Substitutions in a minibinder designed against an N-acetyltransferase domain-containing protein

Target sequence: MPESVIRPARPNEYDAIARLWMESWCSTGLETPSDKLLELLQERVPREVAGGWSLYVADDDGRLAAMLAINLPRLYLDQLMIAPAYQGRSLGRRLLAFTHELLPDEVWLRCAEGNEKAWRWYEREGFVLEKKEADPLHGRIMKYYRWKRESHDTR

Starting binder sequence: MSDRERHRELLRQYIKLLRKFEEVKDEFDEEGIRLMLEFVDEFEERVLRVLEVFRRGKDSEEDRRFIESILEEMEEITRKMMEELEEKLKELKR

Structure prediction before any mutation:
Amino acid sequence: MPESVIRPARPNEYDAIARLWMESWCSTGLETPSDKLLELLQERVPREVAGGWSLYVADDDGRLAAMLAINLPRLYLDQLMIAPAYQGRSLGRRLLAFTHELLPDEVWLRCAEGNEKAWRWYEREGFVLEKKEADPLHGRIMKYYRWKRESHDTR
Amino acid sequence: MSDRERHRELLRQYIKLLRKFEEVKDEFDEEGIRLMLEFVDEFEERVLRVLEVFRRGKDSEEDRRFIESILEEMEEITRKMMEELEEKLKELKR
Repeated sequence: MPESVIRPARPNEYDAIARLWMESWCSTGLETPSDKLLELLQERVPREVAGGWSLYVADDDGRLAAMLAINLPRLYLDQLMIAPAYQGRSLGRRLLAFTHELLPDEVWLRCAEGNEKAWRWYEREGFVLEKKEADPLHGRIMKYYRWKRESHDTR
Repeated sequence: MSDRERHRELLRQYIKLLRKFEEVKDEFDEEGIRLMLEFVDEFEERVLRVLEVFRRGKDSEEDRRFIESILEEMEEITRKMMEELEEKLKELKR
């Protein structure tokens, strides 16, 4: 089977991307899916694109397997979400490799402290914890991570 | 410089240009914003084309010429973006 294709999102996909986002986030168990949450995310996707997201999808023969949202000038990986049916299949590593191709020297991200699976994965992938802060809007402790490209001074 | 290193250097330059654009975006009129967004679309389309060739892993002379041609186009796009940004920066200075 051919692997999914990472490509830019199309505007007519934003509603489906918001659904993928909700399903992936809710698969953590930190929030329950609802029509209200879906509506909030559907409103947010176009707003964030207008606000500076470079938004990509992983497209599995017409089925959206993942979303990837990056703010390039701020070196920020905002969202990396994989549809539940596609989790555990190395797609996350492919999305992160794609992120490193776009941001070759440094990447920041935030990860909810309660999303232990995700922040342990980022640590395994070379991200270093820099700080924790409570988010004033929702109260969750957010872990802030940074990845930097290594230089080898012996080379 | 290898094609991969050249591609990465172009991305570094592009990211700096995007940062500058955010800083001075309010100085552009609607047509200027549209032009800069066209450059963004053109540049990022070319990034994806180059990355696809890199992913395939072939090392043919045809692929190398194709990549070099696209990298030259990406350089021209960044030059055009730089010119637009420099014009606006000059308008802001006394």

All structures and effects on binding described here were computational predictions, not measurements.

The first design changed Arg8 to Gln and Arg12 to Asn in the binder's first helix. Arg8 had rested against target Pro104, near the like charge of Arg149, and Arg12 had formed a salt bridge with target Asp105. Computed binding fell sharply from that of the starting binder, which remained the incumbent. No reliable pose emerged, perhaps because the shorter, neutral side chains gave up both packing and a charge pair.

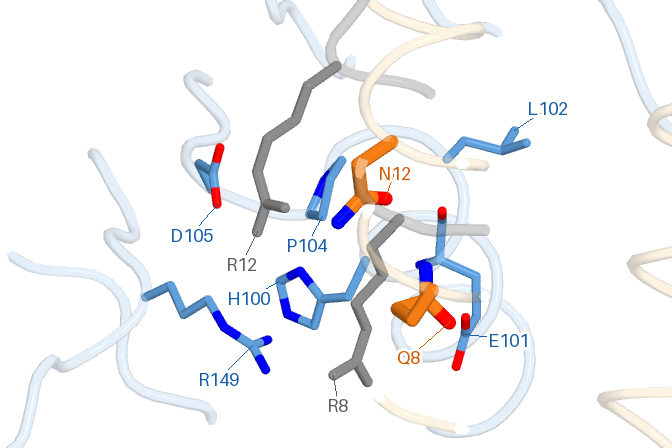
Arg8 to Gln and Arg12 to Asn, overlaid on the incumbent's pose near target Pro104, Asp105 and Arg149, with old side chains gray, new ones orange and target residues blue. Here and below, any dashes link polar atoms that lie close in one sampled model; the text goes by what most predictions agree on, which may be fewer bonds.

The next design combined Glu22 to Asp with Glu44 to Tyr. Glu22 had lain against target Pro73 and paired with Arg74, while Glu44, in the second helix, had grazed target Ser54, Tyr56 and Leu72. The pair was expected to hurt greatly and was dropped. The binder could not be placed with confidence; Asp may have been too short for the salt bridge, or Tyr too bulky.

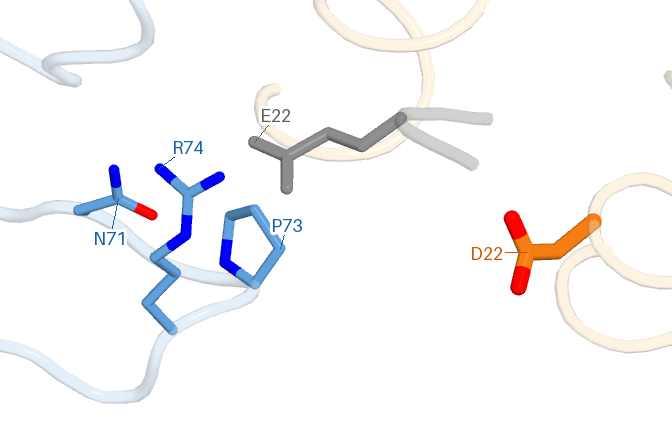
Glu22 to Asp, overlaid on the incumbent's pose near target Pro73 and Arg74.

Leu11 to Phe altered a first-helix residue in light contact with target Glu101 and Leu102. Computed binding dropped steeply, and Leu stayed. The complex had no dependable pose, suggesting that this position lacked room for an aromatic ring.

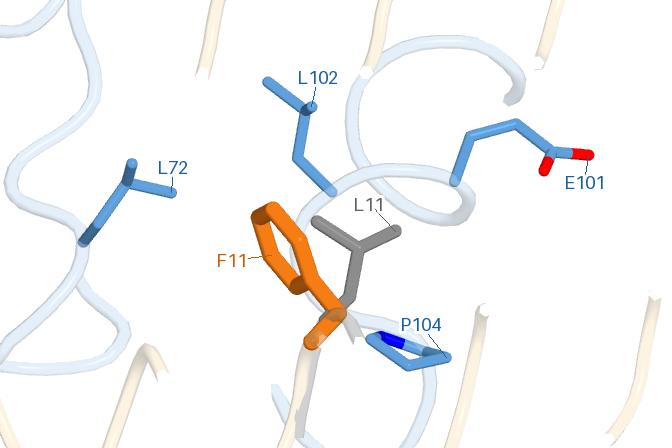
Leu11 to Phe beside target Glu101, Leu102 and Pro104.

Arg8 to Gln was then paired with Glu22 to Asp, altering the residues that met target Pro104 and target Pro73 and Arg74, respectively. This design was expected to bind far more weakly than the incumbent. Both shorter side chains only brushed their prolines, and the Arg74 salt bridge disappeared. A new bridge from binder Arg4 to target Glu101 apparently could not compensate.

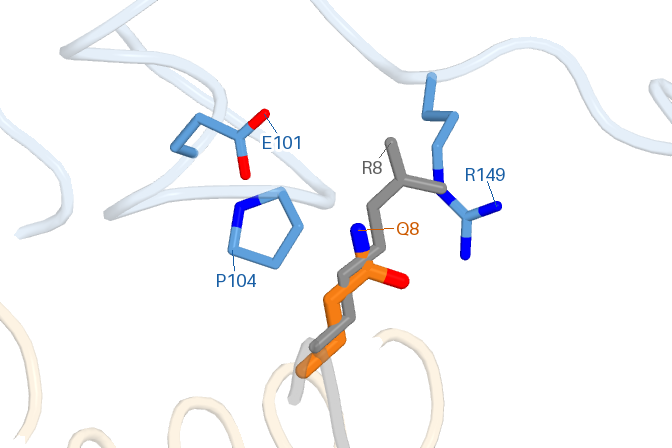
Arg8 to Gln near target Glu101, Pro104 and Arg149.

Leu18 to Phe enlarged a first-helix side chain that sat against target Leu72 and Pro73. A large fall in computed binding followed, and the substitution was discarded. The placement became uncertain, possibly because the rigid ring fitted this nonpolar patch less well than branched Leu.

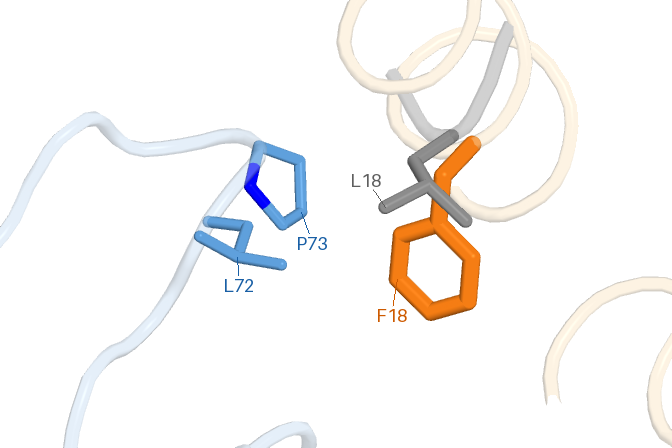
Leu18 to Phe, overlaid on the incumbent's pose near target Leu72 and Pro73.

Another design joined Arg8 to Gln, at the contact with target Pro104, with Glu22 to Ile, at the contact with target Pro73 and Arg74. Computed binding went down markedly, leaving the incumbent in place. No trustworthy pose was found. Ile could not pair with Arg74, although the substitution at position 8 may have shared responsibility.

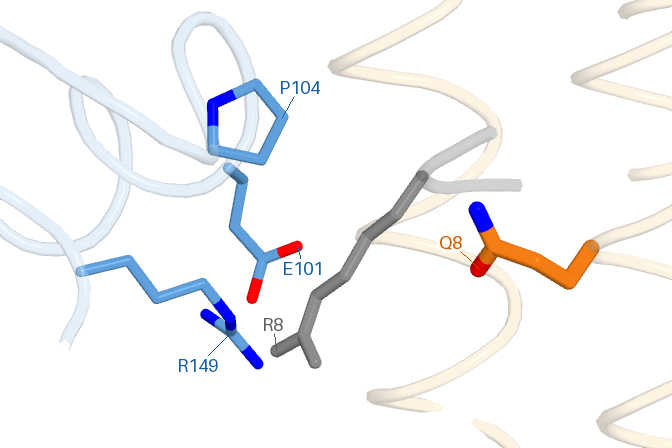
Arg8 to Gln, overlaid on the incumbent's pose near target Glu101, Pro104 and Arg149.

Leu11 to Glu and Arg19 to Glu introduced acids into the first helix. Leu11 had lightly touched target Glu101 and Leu102, and Arg19 had hydrogen-bonded to the backbone of target Pro73. The combination was predicted to be very damaging and was set aside. The pose was unresolved, but Glu11 may have repelled target Glu101, and a charged Glu19 could not donate the hydrogen bond.

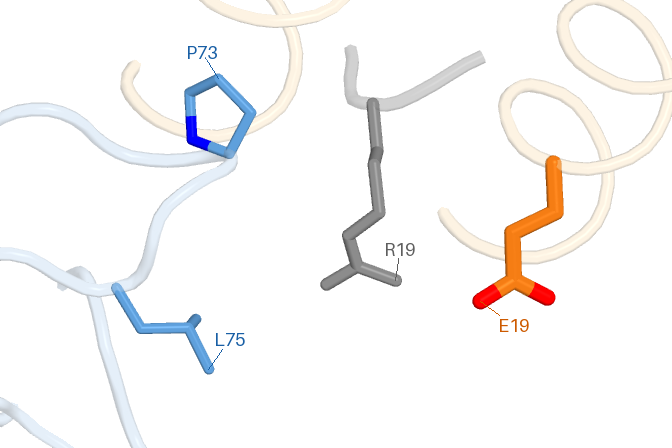
Arg19 to Glu, overlaid on the incumbent's pose near target Pro73 and Leu75.

Leu48 to Met changed a second-helix residue nestled against target Pro8 and Phe98. Computed binding went up, and this design became the incumbent. Met kept the same partners, so the contacts alone did not explain the gain; its longer, flexible side chain may have settled better against the two rings.

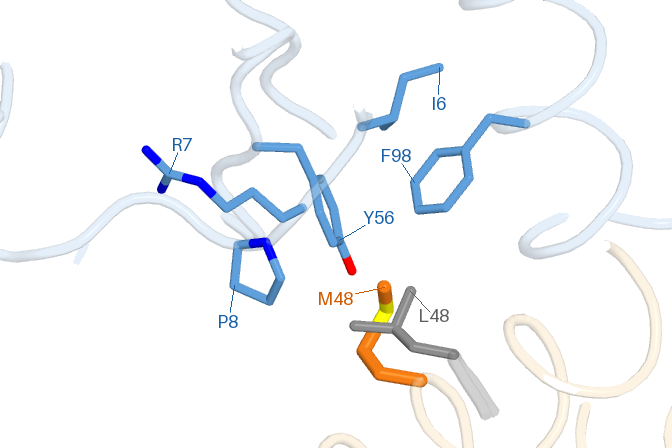
Leu48 to Met beside target Pro8, Tyr56 and Phe98.

Leu18 to Lys placed a charge where the binder had met target Leu72 and Pro73. It was expected to hurt severely and was not retained. Lys still lay against Pro73 but lost Leu72. Together with the Phe result, this suggested that the patch needed a compact, nonpolar partner.

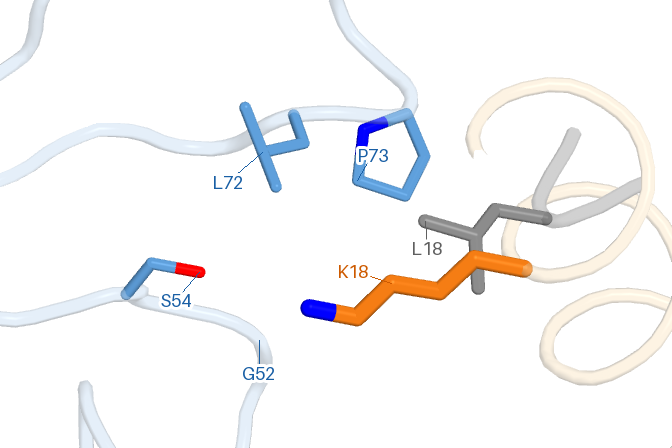
Leu18 to Lys beside target Leu72 and Pro73.

Arg12 to Asp was tested with Leu51 to Phe. Arg12 had paired with target Asp105, and Leu51, in the second helix, had leaned on target Phe98 and Glu101. Computed binding declined heavily, and neither substitution was kept. The binder had no well-defined placement, plausibly because an attraction to Asp105 had become a repulsion, though Phe51 may have contributed.

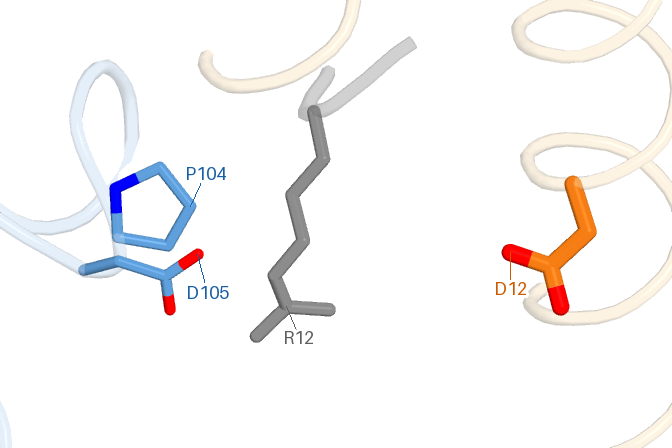
Arg12 to Asp, overlaid on the incumbent's pose near target Pro104 and Asp105.

Arg4 to Tyr and Tyr14 to Ala changed first-helix residues in marginal contact with target Glu101 and Leu72, respectively. The incumbent stood, as computed binding went down by a wide margin. Tyr4 hydrogen-bonded to Glu101, while Ala14 had no lasting target contact. Binder Arg8 also paired with Glu101, and binder Leu11 settled against target Leu102 and Pro104. These gains left the decline unexplained, although Tyr14 may have supported the binder's fold.

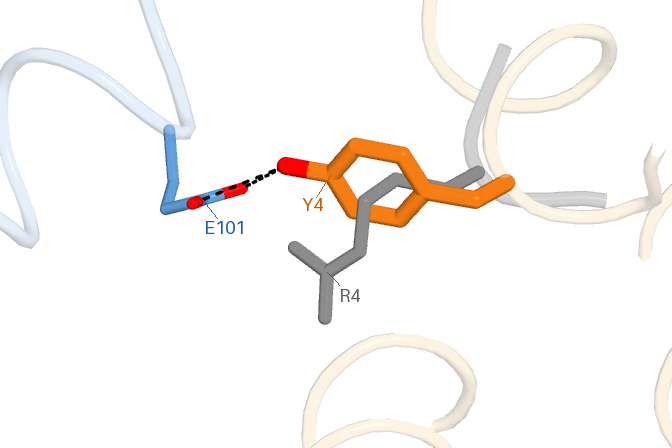
Arg4 to Tyr beside target Glu101.

Arg12 to Trp and Met48 to Asn replaced the partner of target Asp105 and the residue covering target Pro8 and Phe98. The expected effect was a major loss of binding, so both were rejected. No convincing pose remained. Trp could not form the salt bridge, and small, polar Asn probably suited the nonpolar patch poorly.

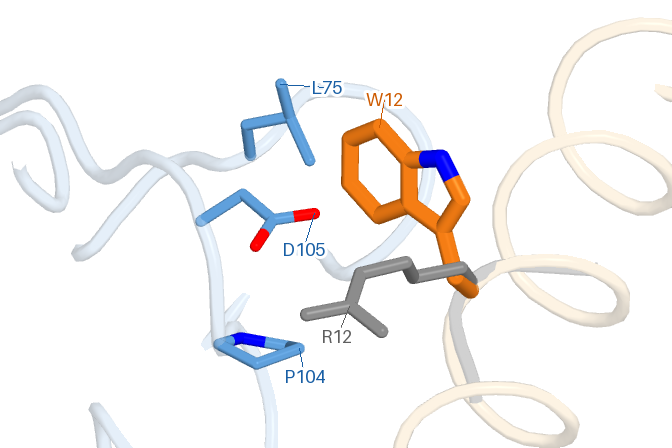
Arg12 to Trp, overlaid on the incumbent's pose near target Leu75, Pro104 and Asp105.

Arg19 to Leu accompanied Leu51 to Phe. Arg19 had both touched target Pro73 and bonded to its backbone, while Leu51 had contacted target Phe98 and Glu101. Computed binding went down, and the incumbent was unchanged. Phe51 additionally reached target Ile6 and Ala97, binder His7 hydrogen-bonded to Glu101, and binder Leu11 met target Leu102 and Pro104. Leu19 kept its packing but lost the hydrogen bond, which may have outweighed these additions.

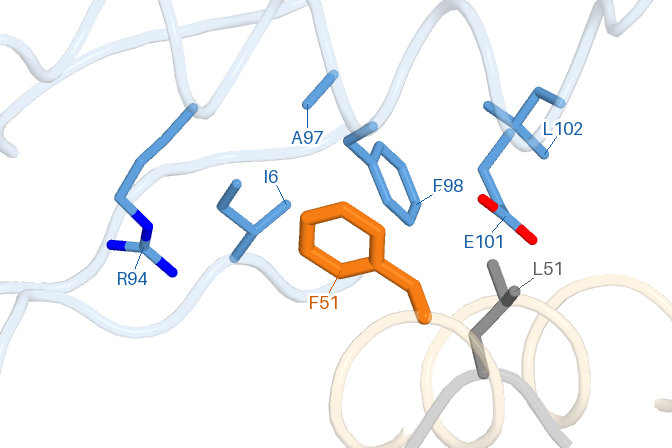
Leu51 to Phe among target Ile6, Ala97, Phe98 and Glu101.

His7 to Phe, in the first helix, and Glu31 to Gly, in the second, involved residues without persistent target contacts. Together they were expected to help, and both entered the incumbent. Phe7 only skimmed target Glu101, and Gly31 stayed out of contact, so the interface offered little explanation and neither could be credited alone.

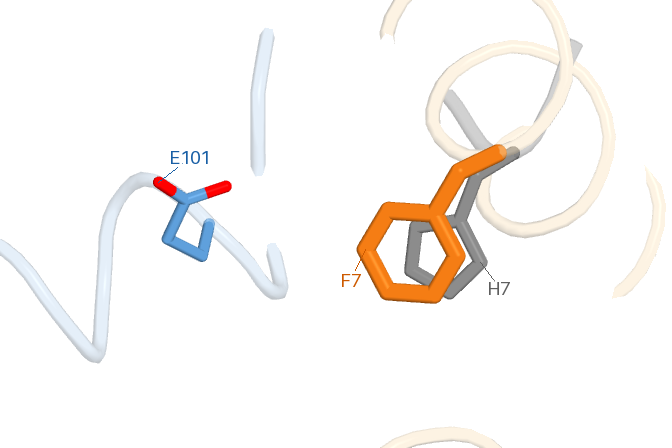
His7 to Phe near target Glu101.

Arg19 to Gln was combined with Glu44 to Thr. Arg19 had supplied packing and a backbone hydrogen bond at target Pro73, and Glu44 had grazed target Ser54, Tyr56 and Leu72. Computed binding rose, and both were carried forward. Gln19 preserved both interactions, as an amide donor could, while Thr44 lightly touched target Pro8 and Tyr56. Binder Leu11 gained packing against target Pro104, and binder Ile15 against target Leu75, suggesting that the pair let the first helix sit more snugly.

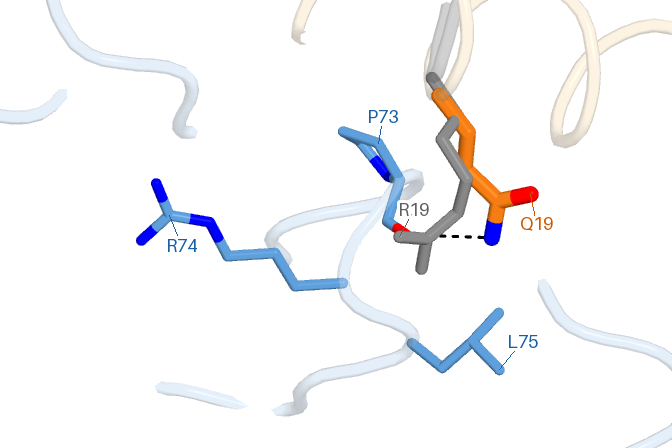
Arg19 to Gln beside target Pro73, Arg74 and Leu75.

That design was the best overall, carrying His7 to Phe, Arg19 to Gln, Glu31 to Gly, Glu44 to Thr and Leu48 to Met. Its interface was modelled with confidence, and its computed binding was far above that of the starting binder.

Final binder sequence: MSDRERFRELLRQYIKLLQKFEEVKDEFDEGGIRLMLEFVDEFTERVMRVLEVFRRGKDSEEDRRFIESILEEMEEITRKMMEELEEKLKELKR

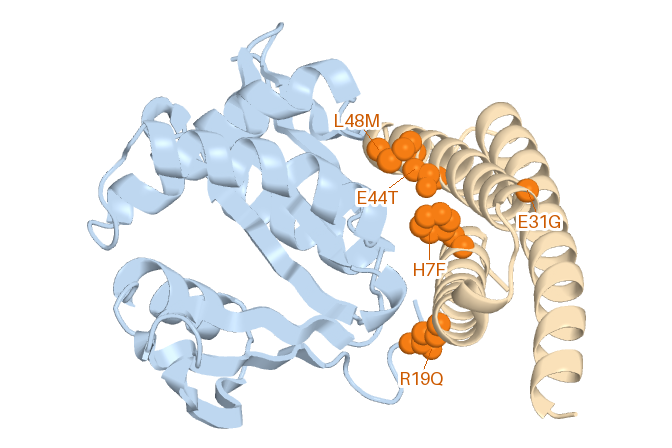
The final complex, with the target pale blue, the binder pale orange and side chains differing from the start shown as orange spheres.

The predictions favored a binder with nonaromatic, hydrophobic side chains at the core of the interface: Leu11 against target Leu102 and Pro104, Ile15 against Leu75 and Leu103, Leu18 against Leu72 and Pro73, Met48 against Pro8 and Phe98, and Leu51 against Phe98 and Glu101. Of these, the preferences at positions 11, 18 and 48 were supported by single substitutions.

Around this core they favored long polar side chains. Binder Arg4, Arg12 and Glu22 paired with target Glu101, Asp105 and Arg74, respectively. Binder Arg8 lay against target Pro104 and Arg149 and bonded to the backbone of Arg155, while Gln19 donated a hydrogen bond to the backbone of target Pro73. The predictions argued against Phe at binder position 11 or 18 and Lys at 18. Less directly, because the substitutions came in pairs, they disfavored shortening Arg8, replacing Arg12 or Glu22, putting Asn at 48 or Phe at 51, and removing the hydrogen-bond donor at 19.